# Changing a nanobody against MraZ

The target is the transcriptional regulator MraZ from a Rhodospirillaceae bacterium.

Target sequence: MPVFVGTHINKIDRKGRVSVPALFRASFGEAVTAGAYAMRSISGVKALDVFTPDAFARLAESIENPFAEEHDDVTNAIFGASQHIGIDGEGRVMLPDMFRAYAGITDQVCFIGRGNYFQMWNPEDGVAQQEEAFQRAVANRANIRLSLSGRGEGL

Starting nanobody, numbered sequentially along the chain: QVKLEESGGGSVQAGGSLRLSCAASGHTDGLKIYGWFRQVPGKEREGVARIITAYGPTWYADSVRDRFTISQDNAKNTVYLQMNSLKLEDTAIYYCTLLLVYLGIDFEKYRVWGQGTQVTVSS

Here is the predicted structure of the unmutated complex.
Amino acid sequence: MPVFVGTHINKIDRKGRVSVPALFRASFGEAVTAGAYAMRSISGVKALDVFTPDAFARLAESIENPFAEEHDDVTNAIFGASQHIGIDGEGRVMLPDMFRAYAGITDQVCFIGRGNYFQMWNPEDGVAQQEEAFQRAVANRANIRLSLSGRGEGL
Amino acid sequence: QVKLEESGGGSVQAGGSLRLSCAASGHTDGLKIYGWFRQVPGKEREGVARIITAYGPTWYADSVRDRFTISQDNAKNTVYLQMNSLKLEDTAIYYCTLLLVYLGIDFEKYRVWGQGTQVTVSS
């Protein structure tokens, strides 16, 4: 299972070509030749979510129709705007215009690892989101310290 | 842990309007699918409306289409159900639900339910 971690900023050219960070390409392993799936972030932030083919398939399998009705195709509603993007021999992808516009990407892409997938942000928003995520993690760790300590319960 | 709190229920005459609210609290990163179900006591629960907050697509049961509107305010983590032209058969307990898919090392999913809010339509 690939693990994407860390933050990188690379230039993107006017045609939308940008290098995927070497560490992220290494995390693809052999799957790099199969390319990736990109979409507007499914969490609703102004970023792109990028998945390996296997991670994309697992995400699709994890989504269930909450109403179990044939006329409500939640999977198509979520994935209908996703695109396969090839990673070329130089480790670059071509980002479509609509994706760049959605994320506000102009001349640089901020790549952020998220574990089993990664995101592409404009640099300003990517840096701001990283700071907000850190502050949330600090708050959540403080909220769960009693349960994590466990020493009074089973030690 | 995510919790859902419904409000806005009550009594109204047929033809009237109500707006239900569903506020989510707690950390809600990931894919979010909000829905409203309703249940008449003694009958099966039925889906009313659903919104996928990341993309905004909506779905409505045929019985409420064109009368009910689901919408969202992402800044408040709140989803609304605007109910217009209410009919006697709309009388039910309305439940907000959220299907979450967490994105991380593994994709984990679970569903959260609100406690329900009564809507009563009288002639």

Every structure and outcome here comes from computed predictions of the interface, not from measurement.

## Y55->D

Q: What happens when the binder's CDR2 tyrosine becomes aspartate?

A: Predicted binding is about unchanged, so the starting design remains the running best. Y55 hydrogen-bonds to the backbone of target R40 and rests against R40, I42 and I78. Aspartate keeps no steady contact, and binder H27 also leaves target R136. The contacts do not explain why these losses cost so little.

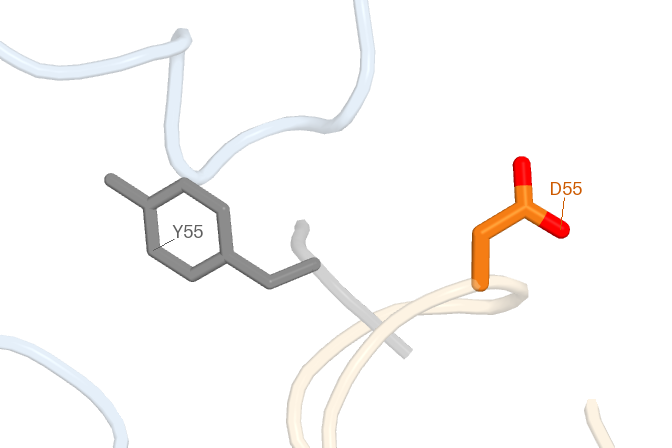
Y55->D, with the old binder laid onto the new pose and no target residue near enough to draw; close-ups show old side chains in gray, new ones in orange and target residues in blue. The close-ups each come from a single predicted structure, whose polar contacts are dashed; some don't hold up in repeat predictions, and the text doesn't count them.

## L103->Y + R111->K

Q: How does CDR3 take a new aromatic ring and a different positive side chain?

A: The pair is predicted to weaken binding and is dropped. Binder L103 lies against target I42 and Y117, while R111 touches target P66 and hydrogen-bonds to its backbone. The new design has no reliable pose, and either change could be responsible.

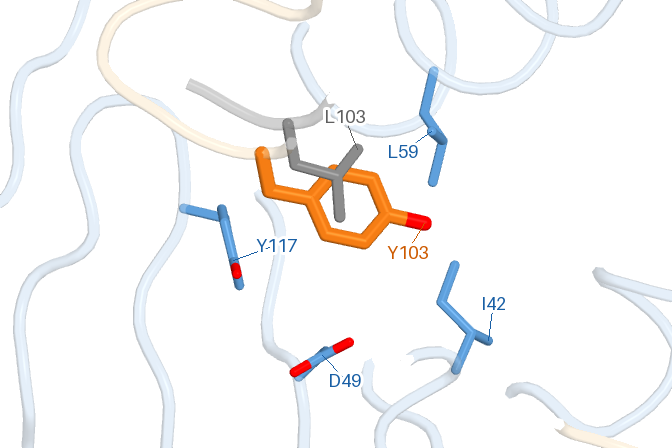
L103->Y with target I42, D49, L59 and Y117.

## I105->F

Q: What does phenylalanine do in place of this CDR3 isoleucine?

A: It is expected to help, and this design becomes the running best. Binder I105 offers only a backbone hydrogen bond to target N116. F105 keeps that bond and adds packing against target V3, V5 and G115, probably because its ring reaches a nonpolar patch that isoleucine misses. Binder I33 also gains contact with target P66.

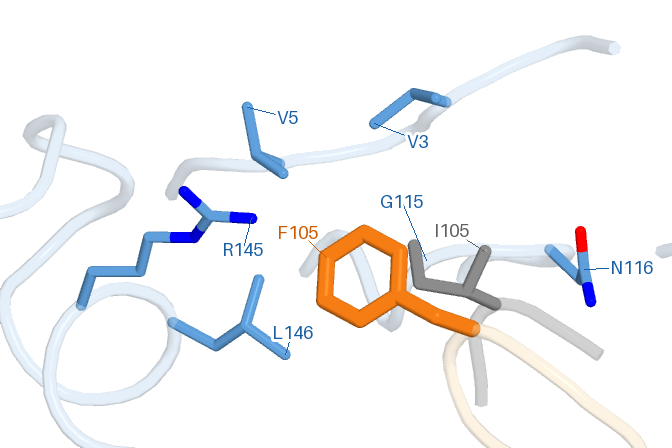
I105->F with target V3, V5, G115, N116, R145 and L146.

## Y55->W + L103->I + G104->K

Q: What follows from a larger ring in CDR2, with isoleucine and lysine in CDR3?

A: This is expected to be a much weaker binder and is set aside. No dependable pose emerges. The changes touch binder Y55 and L103, both against target I42, and G104, whose backbone hydrogen-bonds to target N116. Lysine might disturb that close approach, but its effect is not isolated.

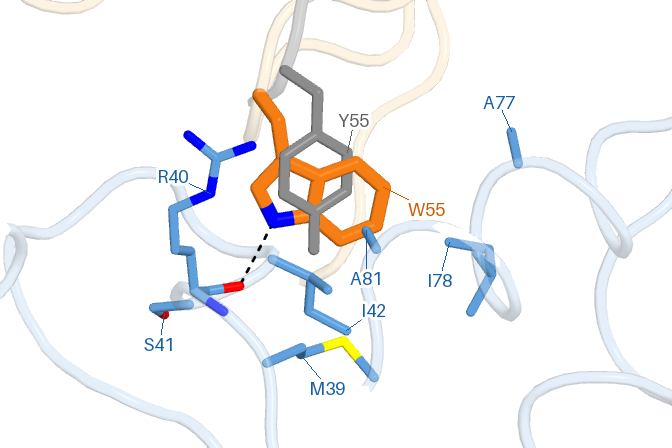
Y55->W with target M39, R40, S41, I42, A77, I78 and A81.

## L31->H + F107->D

Q: How do polar replacements in CDR1 and CDR3 fare?

A: They are expected to hurt badly, and the running best stands. Binder L31 nestles against target I42, I63 and I78, and F107 against target F51, A55, R58, L59 and N116. The new pose is uncertain. Both surfaces are largely hydrophobic, so polar groups probably suit them poorly.

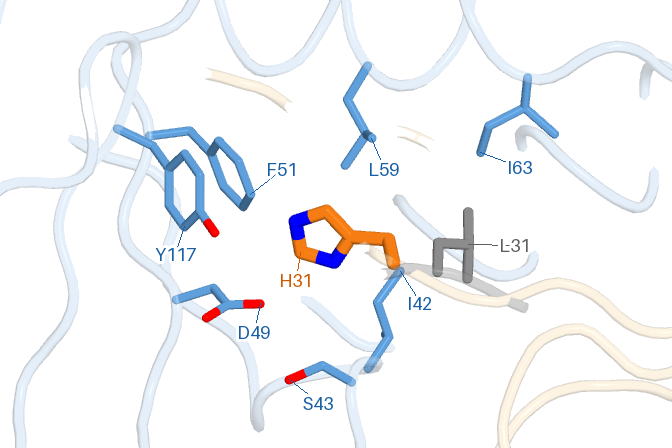
L31->H with target I42, S43, D49, F51, L59, I63 and Y117.

## I33->T

Q: What is the effect of threonine at this CDR1 position?

A: It is predicted to weaken binding greatly and is not kept. Binder I33 sits against target P66, whereas the threonine design cannot be placed with confidence. This single change suggests that isoleucine's nonpolar bulk matters, either for the contact or for the loop's shape.

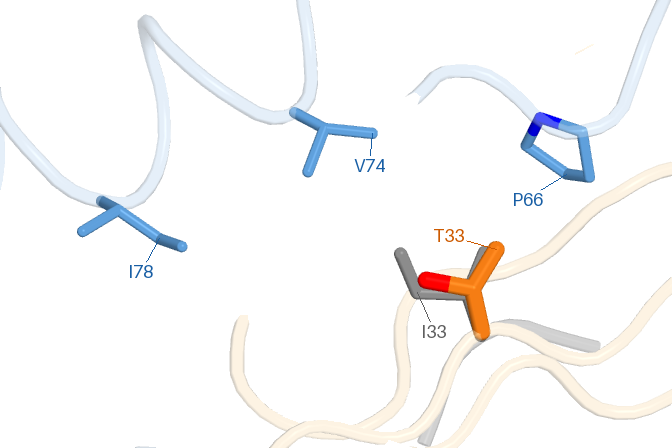
I33->T with target P66, V74 and I78.

## G30->F + L31->K + W59->R

Q: What comes of adding a ring and positive charges across CDR1 and CDR2?

A: The combination is expected to hurt severely and is discarded. Binder G30 only grazes target I42 and S43, L31 fills its hydrophobic site, and W59 lies along target F67, E69 and D72. No trustworthy pose results. Burying lysine at position 31 is one plausible cost.

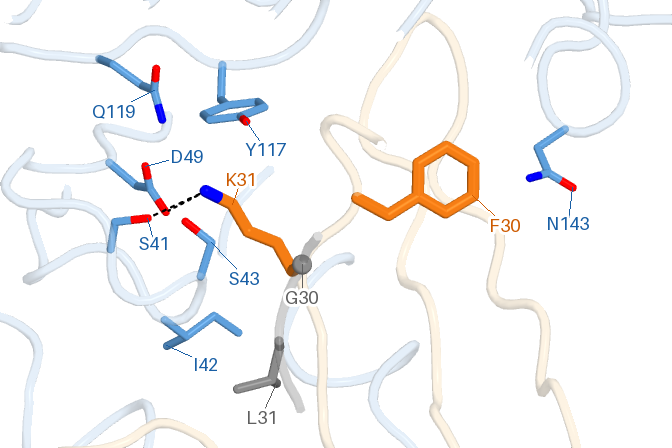
L31->K and G30->F with target S41, I42, S43, D49, Y117, Q119 and N143.

## G30->D

Q: And if that CDR1 glycine alone becomes aspartate?

A: A much weaker binder is expected, so glycine stays. The model finds no convincing pose. Since G30 hardly meets target I42 and S43, lost contacts explain little. The loop may need glycine's flexibility or lack room for a side chain.

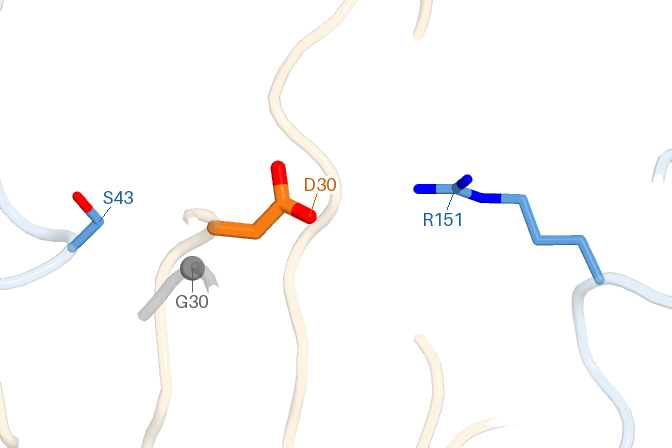
G30->D with target S43 and R151.

## I52->L + V101->L

Q: What does leucine bring to these CDR2 and CDR3 positions?

A: Together the changes are predicted to weaken binding sharply, and neither is adopted here. Binder I52 touches target I78, and V101 just brushes target L59 and S62. The new pose is unreliable. Both positions stay hydrophobic, so shape may be the problem.

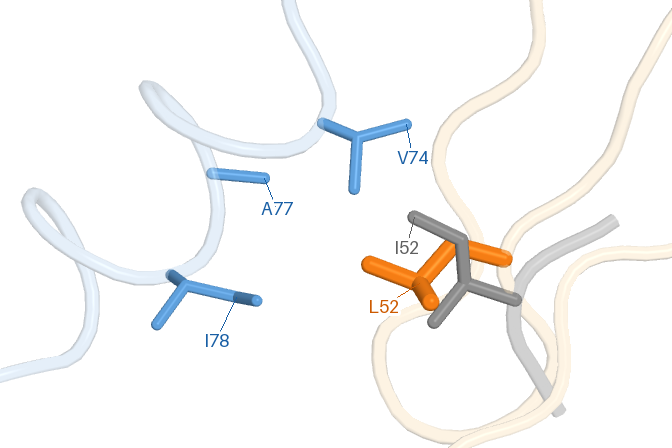
I52->L with target V74, A77 and I78.

## P57->V + L99->F + V101->L

Q: How does valine in CDR2 combine with larger hydrophobic residues in CDR3?

A: This is expected to be a much stronger binder and becomes the running best. The old residues all make only glancing contact. Now binder V57 meets target A77, F99 covers target I63 and E64, and L101 reaches target S62. Binder K109 loses its packing on target S62, and R111 its hydrogen bond to target P66.

Filling loose spots probably outweighs those losses, though no single change can take the credit. V101->L is tolerated here, which casts suspicion on I52->L in the previous design.

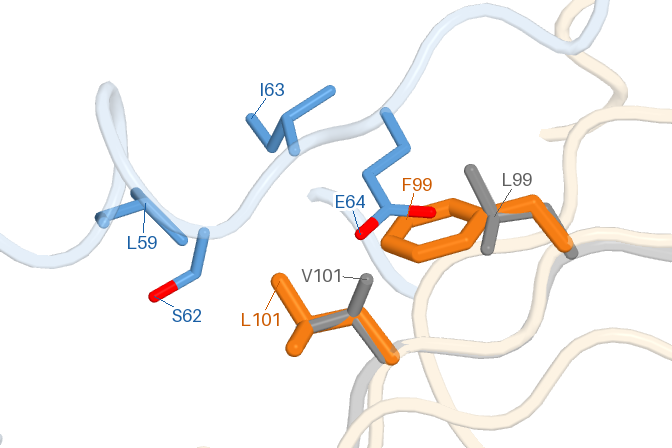
L99->F and V101->L with target L59, S62, I63 and E64.

## F99->G + F105->Y

Q: What if CDR3 gives up one ring and gains a hydroxyl on another?

A: That is expected to hurt greatly, so both phenylalanines remain. Binder G99 makes no lasting contact where F99 covers target I63 and E64. Y105 retains target V3, G115 and the N116 hydrogen bond but loses V5. Binder K109's salt bridge to target E64 also disappears. Reduced packing at either site could contribute.

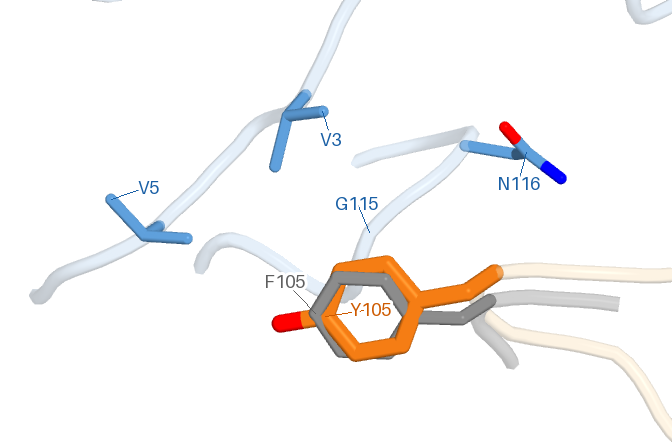
F105->Y with target V3, V5, G115 and N116.

## L31->S + G104->Q

Q: How do serine in CDR1 and glutamine in CDR3 affect the design?

A: They are predicted to weaken binding substantially and are not carried forward. Binder S31 keeps target I42 but loses I63 and I78. Q104 only skims target R114, N116 and Y117, without glycine's backbone hydrogen bonds to N116, and neighboring F105 leaves target V5. The likely costs are an underfilled hydrophobic site and a displaced loop.

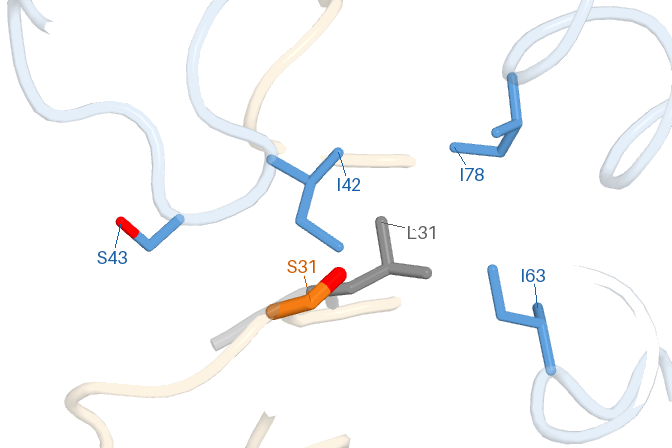
L31->S with target I42, S43, I63 and I78.

## I52->M + K109->R

Q: What do methionine in CDR2 and arginine in CDR3 offer?

A: The pair is predicted to strengthen binding, giving a new running best. Binder M52 spans target I42, V74 and I78, where isoleucine reaches only I78. R109 leans on target S62, giving up lysine's packing and salt bridge with target E64.

Elsewhere, binder R50 gains a salt bridge to target E69, Y55 reaches target A77 and V57 reaches target D73, while L31 leaves target I78. Methionine's long, flexible chain may fit this hydrophobic surface better, but it is not tested alone.

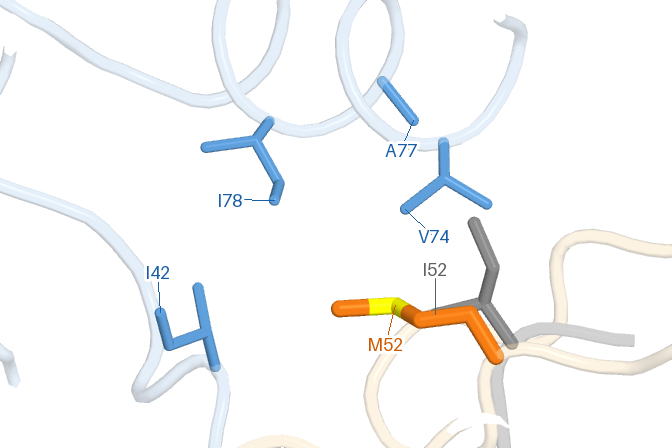
I52->M with target I42, V74, A77 and I78.

## F99->L + L101->F + R109->Q

Q: What results from moving a ring along CDR3 and removing a charge?

A: A far weaker binder is expected, and the running best is unchanged. Binder L99 touches target F67 instead of I63 and E64. F101 adds target L59 to S62, and Q109 hydrogen-bonds to the S62 backbone and meets target P66.

Binder R50 and V57 gain contacts too, but K32 loses its hydrogen bond to target S43, and framework F37 leaves target P66 and F67. The interface seems to shift, with the gains failing to offset the losses.

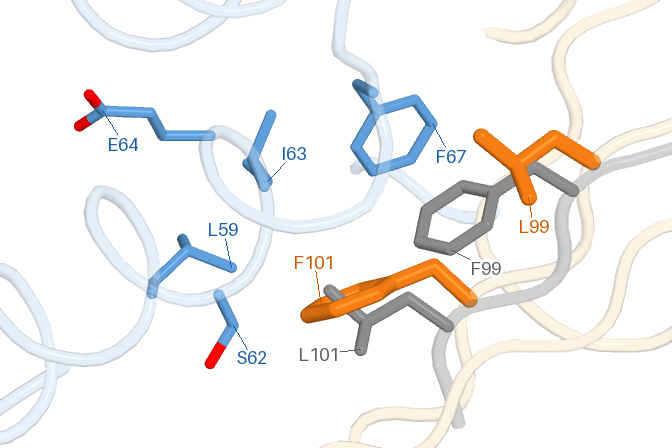
L101->F and F99->L with target L59, S62, I63, E64 and F67.

## Y55->P + F99->L + L101->V

Q: How does proline in CDR2 fare with the starting residues restored at 99 and 101?

A: These changes are expected to hurt heavily and are dropped. The pose becomes uncertain. Binder Y55 by now spans target R40, I42, A77, I78 and A81, while F99 and L101 cover target S62 to E64. Shrinking them all probably removes packing, and proline may also bend CDR2.

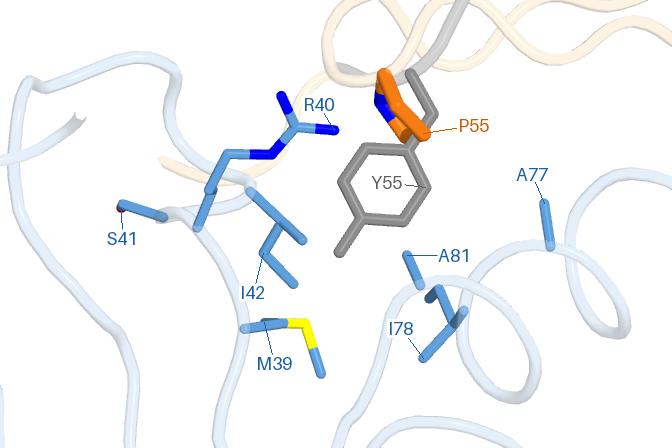
Y55->P with target M39, R40, S41, I42, A77, I78 and A81.

## Y55->G + L103->Y + R111->Y

Q: What if CDR2 loses a tyrosine while CDR3 gains two?

A: This is predicted to weaken binding greatly and is not kept. Binder G55 has no stable contact, and Y103 keeps target Y117 but loses I42. Y111 lies against target P66 and F67 but cannot form arginine's salt bridge with E64. Binder K32 and F37 lose contacts, R50 switches its salt bridge from target E69 to D72, and L31 regains target I78. Since Y55->D is roughly neutral earlier, losing Y55 may not be the main cause.

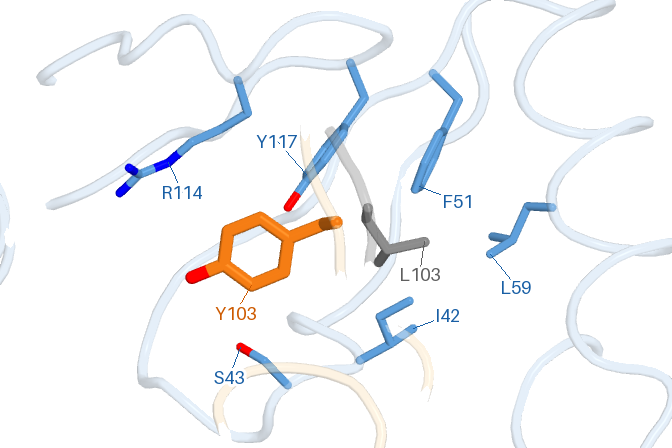
L103->Y with target I42, S43, F51, L59, R114 and Y117.

## The overall best design

The best design carries I52->M + P57->V + L99->F + V101->L + I105->F + K109->R. It is expected to be a much stronger binder than the start, and its modelled interface is confident.

Final sequence: QVKLEESGGGSVQAGGSLRLSCAASGHTDGLKIYGWFRQVPGKEREGVARIMTAYGVTWYADSVRDRFTISQDNAKNTVYLQMNSLKLEDTAIYYCTLFLLYLGFDFERYRVWGQGTQVTVSS

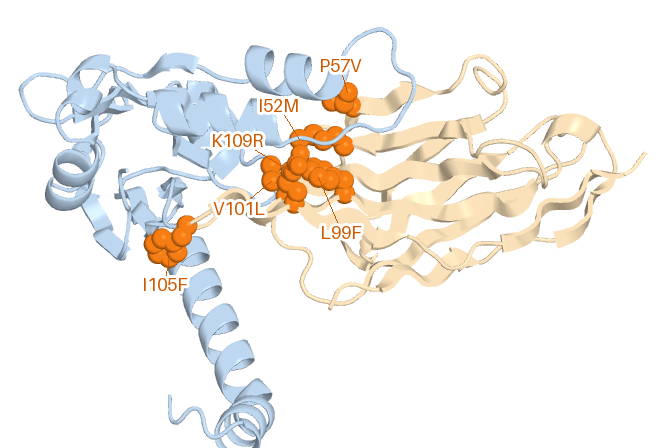
The whole final complex, with the target pale blue, the binder pale orange and side chains that differ from the start as orange spheres.

## What MraZ wants from a binder

The predictions favor well-fitted hydrophobic side chains. Binder L31, M52 and L103 gather around target I42, while I33, M52 and V57 cover the helix at target V74. Binder F99 and L101 cover target S62 to E64, F107 lies against target F51 and L59, and F105 reaches target V3 and V5. Binder F37 and W59 meet target F67. Y55 makes broad contact, though its importance is uncertain.

Polar contacts complete the modelled interface: binder G104 and F105 hydrogen-bond through their backbones to target N116, K32 bonds to target S43, and R50 and R111 pair with target E69 and E64.

The predictions most directly disfavor aspartate at binder position 30 and threonine at 33. With less certainty, because the changes come in groups, they argue against polar residues at 31 or 107, a smaller residue at 99, tyrosine at 103 and replacing glycine at 104.